Recognition of a bacterial toxin by a designed antibody Fv

The target was a toxin, or possibly one domain of a toxin, from the Terrabacteria group. Its site spanned several strands, neighboring loops and a helix. All effects on binding described here, like the structures, were predicted by computation and were not observed in experiments.

Target sequence: MEIFGSARKHGIADLDIAHAVDHAMAAGEQDDGKVVYLGPDRAGNMLEVVSVLRDDGTEIVIHAMWMRRIYETYLPDKGDTDG

Starting Fv: VH: EVQLVESGGGLVKPGGSLRLSCAASGFDFFFYIMHWVRQTPEKRLEWVATISSYFGTTYFPDSVKGRFTISRDNAKNSLYLQMNSLRAEDTAVYYCARAGFDDGDVNIEEMYVWGQGTTVTVSS VL: DIVMTQTPLSLSVTPGQPASISCKSSQRLVRSNGLILLNWYLQKPGQSPQLLIYYASNRFSGVPDRFSGSGSGTDFTLKISRVEAEDVGVYYCMQDLTVPYTFGGGTKVEIK

Predicted structure:
Amino acid sequence: MEIFGSARKHGIADLDIAHAVDHAMAAGEQDDGKVVYLGPDRAGNMLEVVSVLRDDGTEIVIHAMWMRRIYETYLPDKGDTDG
Amino acid sequence: EVQLVESGGGLVKPGGSLRLSCAASGFDFFFYIMHWVRQTPEKRLEWVATISSYFGTTYFPDSVKGRFTISRDNAKNSLYLQMNSLRAEDTAVYYCARAGFDDGDVNIEEMYVWGQGTTVTVSS
Amino acid sequence: DIVMTQTPLSLSVTPGQPASISCKSSQRLVRSNGLILLNWYLQKPGQSPQLLIYYASNRFSGVPDRFSGSGSGTDFTLKISRVEAEDVGVYYCMQDLTVPYTFGGGTKVEIK
Repeated sequence: MEIFGSARKHGIADLDIAHAVDHAMAAGEQDDGKVVYLGPDRAGNMLEVVSVLRDDGTEIVIHAMWMRRIYETYLPDKGDTDG
Repeated sequence: EVQLVESGGGLVKPGGSLRLSCAASGFDFFFYIMHWVRQTPEKRLEWVATISSYFGTTYFPDSVKGRFTISRDNAKNSLYLQMNSLRAEDTAVYYCARAGFDDGDVNIEEMYVWGQGTTVTVSS
Repeated sequence: DIVMTQTPLSLSVTPGQPASISCKSSQRLVRSNGLILLNWYLQKPGQSPQLLIYYASNRFSGVPDRFSGSGSGTDFTLKISRVEAEDVGVYYCMQDLTVPYTFGGGTKVEIK
């Protein structure tokens, strides 16, 4: 797994990106070859991570950020109101 | 340049249907949460629908739930609103809106960029 | 639903003078991470709405520094330190803390 500079744009450490991919609570391959992961960083904060699979099988992380609240519906019943 | 262009508005009788389209360009549509927002003749703004990026989860207010469907086609950079069982109170200018993401302002769920709107009139 | 109440309904302002618009929400707009989910939009005549302020106080890119947002809890204010002709239009506050996302009723700003 390689991590591109675009994936570091929001200040998420490489080890936290890797942790979220390895422990993803939801993941899905898109029609254009992108893969989306929703998973925790090492401190338990939820991340969105997007990667692209190259033809040689290398996975390249192109984006990572703190998970947007709209995706809490993919978490088991602990994503209710933050109020 | 970022552009959102709505189309498909028109005059329709109560109980009828319309499908609105929003063509997006100048950004990577895949990453963005998209919204429909309408402006009534009284100039009130009302949120109508949201579709998430990635997995396409949808959200609606009770006023349109069950009557409206939102969808996206990432390959065509297009957003759609299917409106069924239209009522007079659905008369409005309908705007497509893009949430903030990856313009240096990734501030989740804000409606940062709006199209020019398409007019829907529901009248007998 | 979170009700957003704007006052006044309209303002008529002499060019160069300050303007102030109030927005009150029926519930607190603070997320658990401390962010305040209150936005301000301007709709100029014949145009679609455009973002001015997000997170209650942050100016969006390209917005002049004469615009400022403030407030917390349920009481929010947009100030224009010196109104210019291009500031004419309808101003809306909006909450995106929880669905349904809701807007204030708008405040029309005119030059007298």

Numbering is sequential along each chain rather than by an antibody scheme. Antibody residues are marked heavy-chain or light-chain, and unmarked residues belong to the toxin. Each variant was compared with the parent sequence, meaning the best design up to that point.

1. Heavy-chain Phe31, which lay against Val50 and His63, was changed to Asp, and heavy-chain Ser52, against Ile70 and Tyr71, to Ile. The variant was a far poorer predicted binder and could not be placed reliably on the toxin. A charge beside nonpolar Val50, or a branched side chain crowding the helix, may have been responsible.

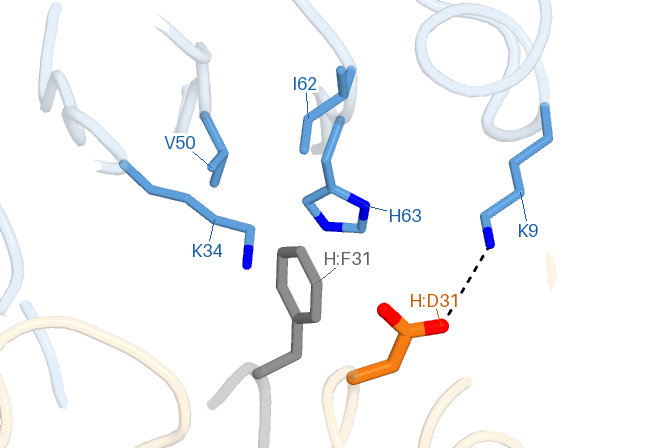
Heavy-chain Phe31 to Asp near Val50 and His63, with the old side chain gray, the new one orange and toxin residues blue. Only one of the repeated predictions is pictured each time, with dashes for its possible hydrogen bonds; only those that persist from model to model count as bonds in the text.

2. The substitutions were heavy-chain Tyr54 to Pro and heavy-chain Ile108 to Phe. The tyrosine had rested among Val36, Val50 and Tyr71 and hydrogen-bonded to Glu48 and Arg68, while the isoleucine touched Met65. Predicted affinity decreased sharply. No dependable complex emerged, but proline could supply neither the aromatic surface nor the hydroxyl, a plausible cause.

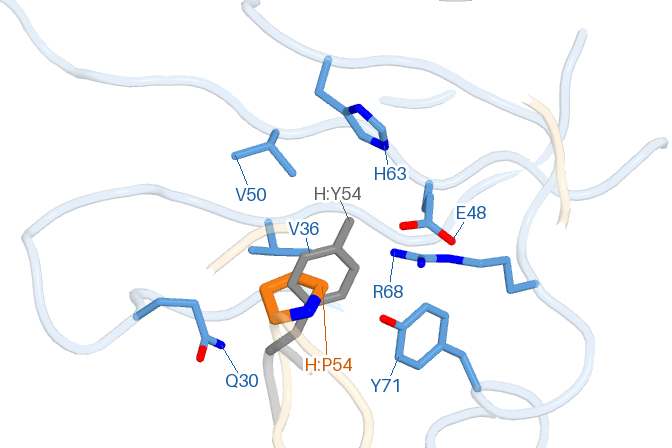
Heavy-chain Tyr54 to Pro, with Val36, Glu48, Arg68 and Tyr71.

3. Heavy-chain Ser53, hydrogen-bonded to Arg68 and Tyr71, became His, and heavy-chain Asp102, salt-bridged to Lys9, became Gln. The pair was predicted to impair binding. The resulting geometry was uncertain, though an imidazole may have been too large for the serine's place.

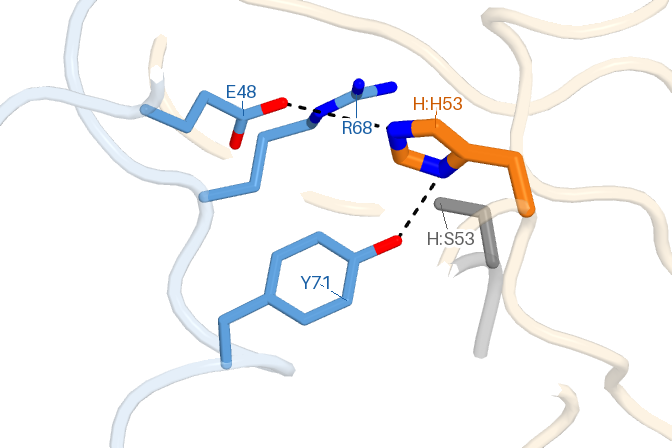
Heavy-chain Ser53 to His, with Glu48, Arg68 and Tyr71.

4. Heavy-chain Phe31 to Val shortened the side chain facing Val50 and His63. Predicted affinity was essentially unchanged, and the parent sequence was retained. Valine kept the His63 contact and the backbone hydrogen bond to Arg68 but no longer reached Val50. Losses elsewhere included the salt bridge from heavy-chain Asp102 to Lys9, which therefore seemed dispensable.

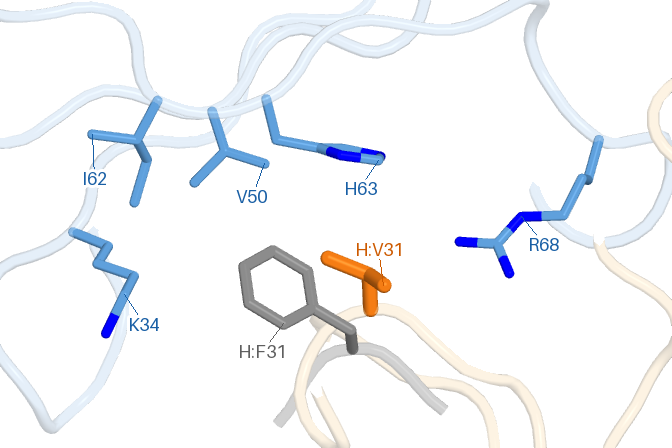
Heavy-chain Phe31 to Val, with Val50, His63 and Arg68.

5. Heavy-chain Tyr54 to Met was paired with heavy-chain Phe55 to Thr. Both rings had touched Val36 and Tyr71, and the phenylalanine also covered Ala27, Leu38 and Tyr74. The calculation strongly disfavored this variant and left its orientation unresolved. This largely hydrophobic patch probably needed broader side chains.

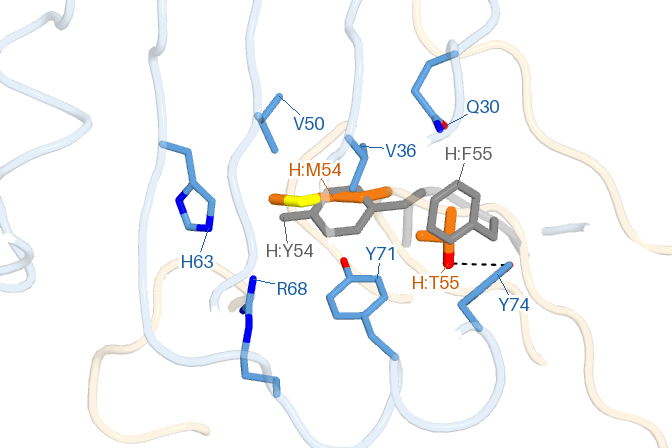
Heavy-chain Tyr54 to Met and Phe55 to Thr, with the toxin's Val36, Tyr71 and Tyr74.

6. Heavy-chain Tyr54 to Val, Tyr59 to Met and Asp102 to Thr accompanied light-chain Arg31 to Lys. The original residues had engaged, respectively, the patch around Glu48, the side chain and backbone of Ile70, Lys9, and Arg69. The combination was computed to be highly unfavorable, with no trustworthy structure. Loss of the tyrosines' packing and hydrogen bonds was one possible explanation.

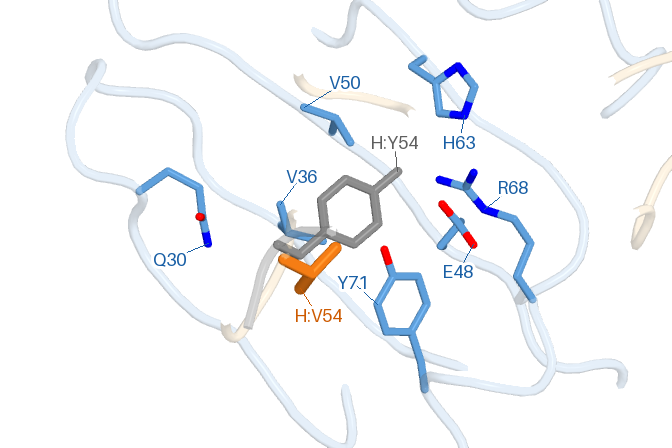
Heavy-chain Tyr54 to Val, with Val36, Glu48 and Arg68.

7. This variant combined heavy-chain Phe30 to Gln, Ser53 to Pro, Asp102 to Tyr and Asn107 to Gln. The phenylalanine had touched the toxin's Gln30 and Lys34, the serine Arg68 and Tyr71, and the aspartate Lys9; the asparagine had no steady partner. Predicted binding stayed about level, and nothing was carried forward. Heavy-chain Gln30 hydrogen-bonded to Lys34, the proline leaned on Tyr71, the tyrosine grazed Met65 and Trp66, and heavy-chain Gln107 remained free. The serine's hydrogen bonds appeared replaceable, although gains and losses may have cancelled.

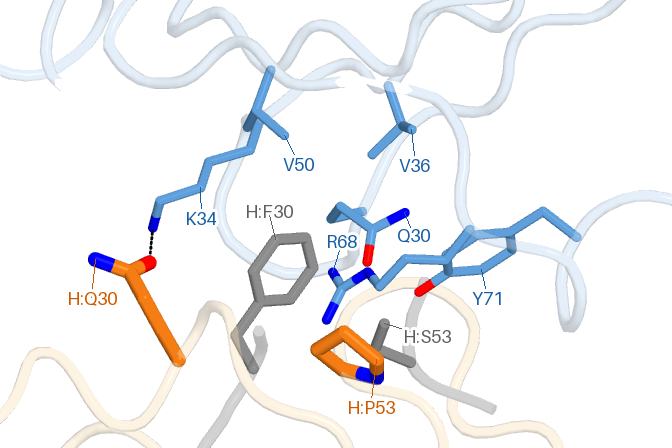
Heavy-chain Phe30 to Gln and Ser53 to Pro, with the toxin's Lys34, Arg68 and Tyr71.

8. Heavy-chain Phe31 to Tyr added a hydroxyl to the ring lying on Val50 and His63. The variant was a better predicted binder and became the parent sequence. Tyrosine kept the same packing partners and the backbone hydrogen bond to Arg68, so the contacts did not explain the gain.

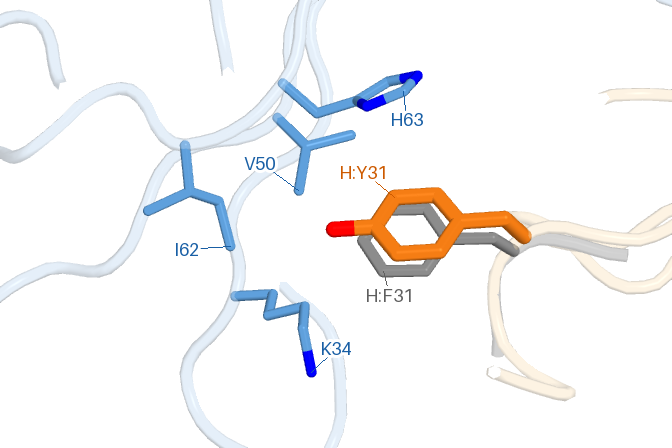
Heavy-chain Phe31 to Tyr, with Lys34, Val50, Ile62 and His63.

9. Heavy-chain Asn107, which had no lasting contact with the toxin, was changed to Gln on its own. The substitution was computed to be roughly neutral and was not kept. The longer amide also found no partner, presumably the reason it mattered little.

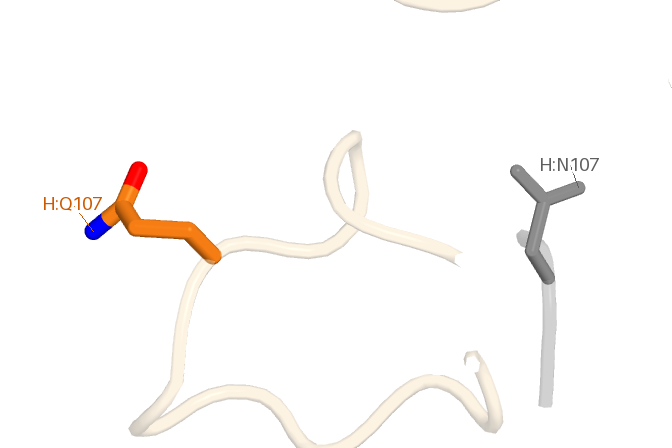
Heavy-chain Asn107 to Gln, with the old binder overlaid on the new pose and no toxin residue close enough to draw.

10. Heavy-chain Ser53 to Phe, Tyr54 to Leu, Tyr59 to Leu and Phe101 to Gly were made together. The first two positions had hydrogen-bonded to Arg68, the third touched Ile70, and the last lay against His63, Met65 and Arg68. Predicted affinity decreased, and no binding mode could be assigned with confidence. Crowding at the serine's position and lost packing at the others could each have contributed.

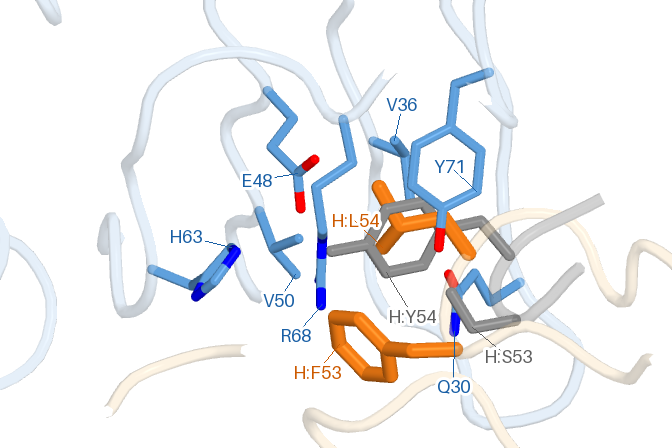
Heavy-chain Tyr54 to Leu and Ser53 to Phe, with the toxin's Glu48, Arg68 and Tyr71.

11. Heavy-chain Phe30 to Trp, Tyr31 to Asn, Ser53 to Met and Tyr54 to Val altered residues that had together covered Lys34, Glu48, Val50, His63, Arg68 and Tyr71. The set was predicted to impair binding severely. Its contacts could not be established, but removing two rings from around Val50 may have left the strands poorly covered.

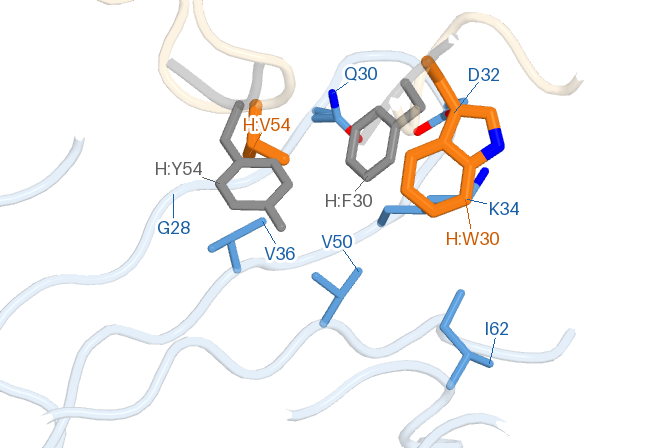
Heavy-chain Tyr54 to Val and Phe30 to Trp, with the toxin's Gln30, Lys34, Val36 and Val50.

12. Heavy-chain Ser52 to Pro, Asp102 to Tyr and Asn107 to Gln were joined by light-chain Leu97 to Tyr. The serine had touched Tyr71 and the aspartate Lys9, while the others lacked steady partners. Predicted affinity increased greatly, and all four entered the parent sequence. The proline nestled against Ile70 and Tyr71, heavy-chain Tyr102 met His10, and light-chain Tyr97 reached Asp82. The glutamine now lay along Met65 and Trp66 and hydrogen-bonded to the latter's backbone. Since the substitutions at heavy-chain 102 and 107 had brought no net gain in variant 7, any benefit from them probably depended on the accompanying changes.

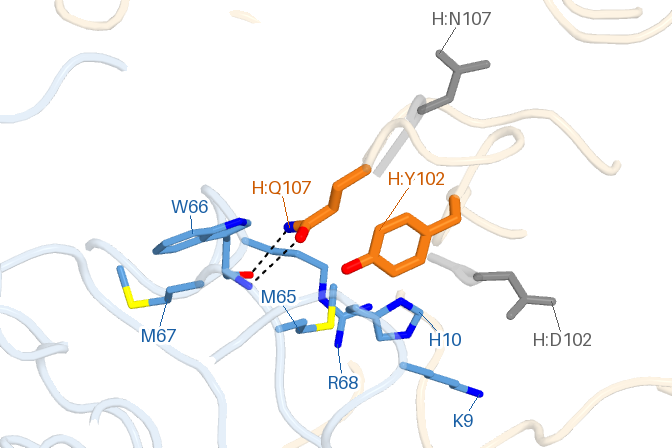
Heavy-chain Asp102 to Tyr and Asn107 to Gln, with the toxin's Lys9, His10, Met65 and Trp66.

13. Heavy-chain Thr50, which only brushed Ile70, became Met, and heavy-chain Phe101, against His63, Met65 and Arg68, became Leu. The calculation favored the pair, and both were carried forward. Methionine made fuller contact with Ile70, while leucine kept Met65 and Arg68 but gave up His63. Heavy-chain Ile33 lost touch with Ile70, and heavy-chain Ser53 lost its side-chain hydrogen bond to Tyr71. Methionine's longer nonpolar reach may have outweighed these losses, though neither substitution was tested alone.

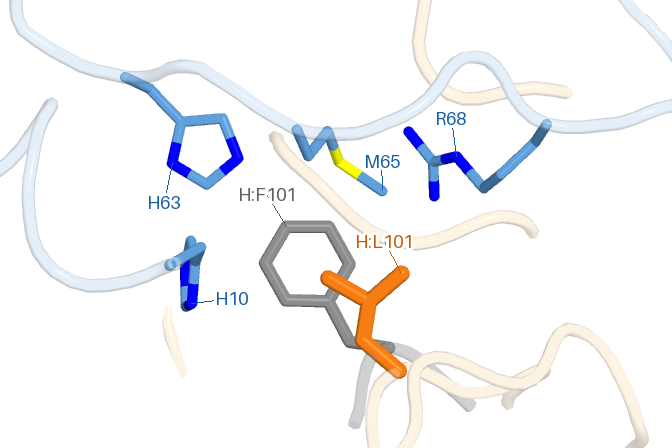
Heavy-chain Phe101 to Leu, with His63, Met65 and Arg68.

14. Light-chain Arg31, which lay against the like-charged Arg69 and formed a salt bridge with Glu72, was changed to Lys. The variant was a comparable predicted binder, and the parent sequence stood. Lysine made no persistent contact, so an attraction and a repulsion may have disappeared together.

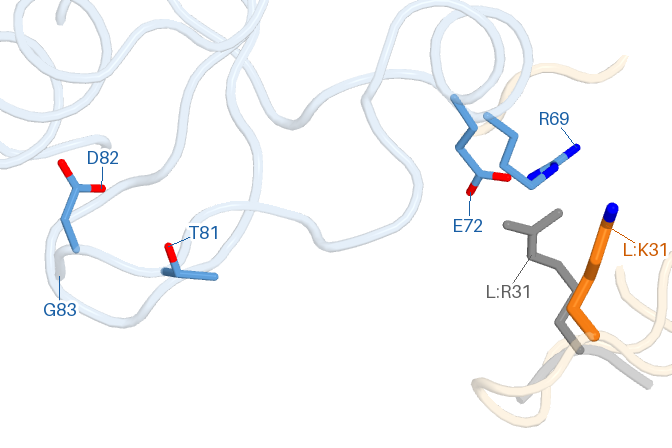
Light-chain Arg31 to Lys, with Arg69 and Glu72.

15. Heavy-chain Tyr31 to Arg and Tyr54 to Pro were combined with light-chain Arg31 to Glu and Asp96 to Asn. Both tyrosines had engaged Val50 and Arg68, while the arginine was salt-bridged to Glu72 and the aspartate to Arg69. This was a much poorer predicted binder, without a credible docked arrangement. Loss of aromatic packing, of charge pairing, or of both was the likely cause.

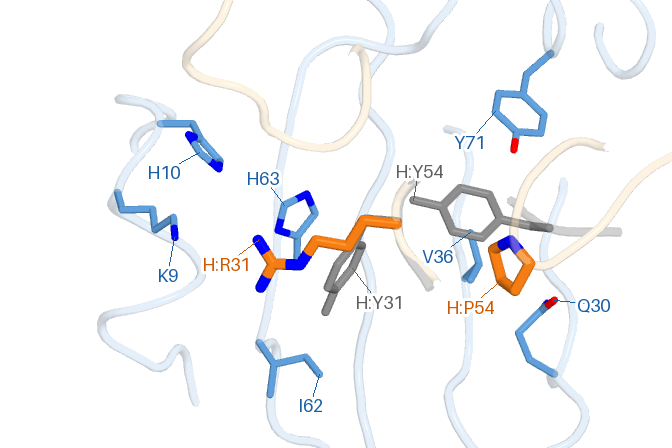
Heavy-chain Tyr54 to Pro and Tyr31 to Arg, overlaid on the earlier design's pose, with the toxin's Val36, His63 and Tyr71.

The best design was variant 13, a far better predicted binder than the starting Fv, with a confidently modelled interface. It carried heavy-chain Tyr31, Met50, Pro52, Leu101, Tyr102 and Gln107, together with light-chain Tyr97, whose contact with the toxin's Asp82 did not persist.

Final Fv: VH: EVQLVESGGGLVKPGGSLRLSCAASGFDFFYYIMHWVRQTPEKRLEWVAMIPSYFGTTYFPDSVKGRFTISRDNAKNSLYLQMNSLRAEDTAVYYCARAGLYDGDVQIEEMYVWGQGTTVTVSS VL: DIVMTQTPLSLSVTPGQPASISCKSSQRLVRSNGLILLNWYLQKPGQSPQLLIYYASNRFSGVPDRFSGSGSGTDFTLKISRVEAEDVGVYYCMQDYTVPYTFGGGTKVEIK

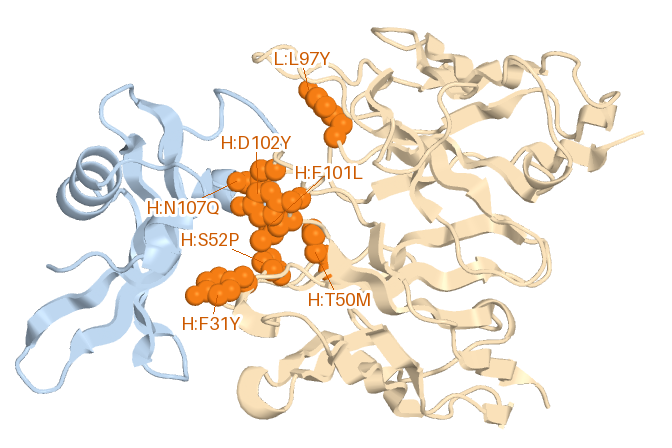
The final complex, with the toxin pale blue, the Fv pale orange and side chains that differ from the start as orange spheres.

The predictions favored aromatic cover for the toxin's strands and adjoining helix. Heavy-chain Tyr54 combined packing with hydrogen bonds to Glu48 and Arg68, heavy-chain Phe55 covered Val36, Leu38, Tyr71 and Tyr74, and tyrosine was preferred to phenylalanine at heavy-chain 31. The favored combinations placed nonpolar heavy-chain Met50 and Pro52 against the toxin's Ile70, heavy-chain Leu101 against Met65, heavy-chain Tyr102 at His10, and the amide of heavy-chain Gln107 at the Trp66 backbone. Arg69 was met by carboxylates from heavy-chain Glu109 and Glu110 and light-chain Asp96.

The calculation disfavored every variant that replaced heavy-chain Tyr54, put a bulky residue at heavy-chain 53, or put Asp, Asn or Arg at heavy-chain 31. These were the changes to avoid, with the reservation that each was tested only alongside other substitutions.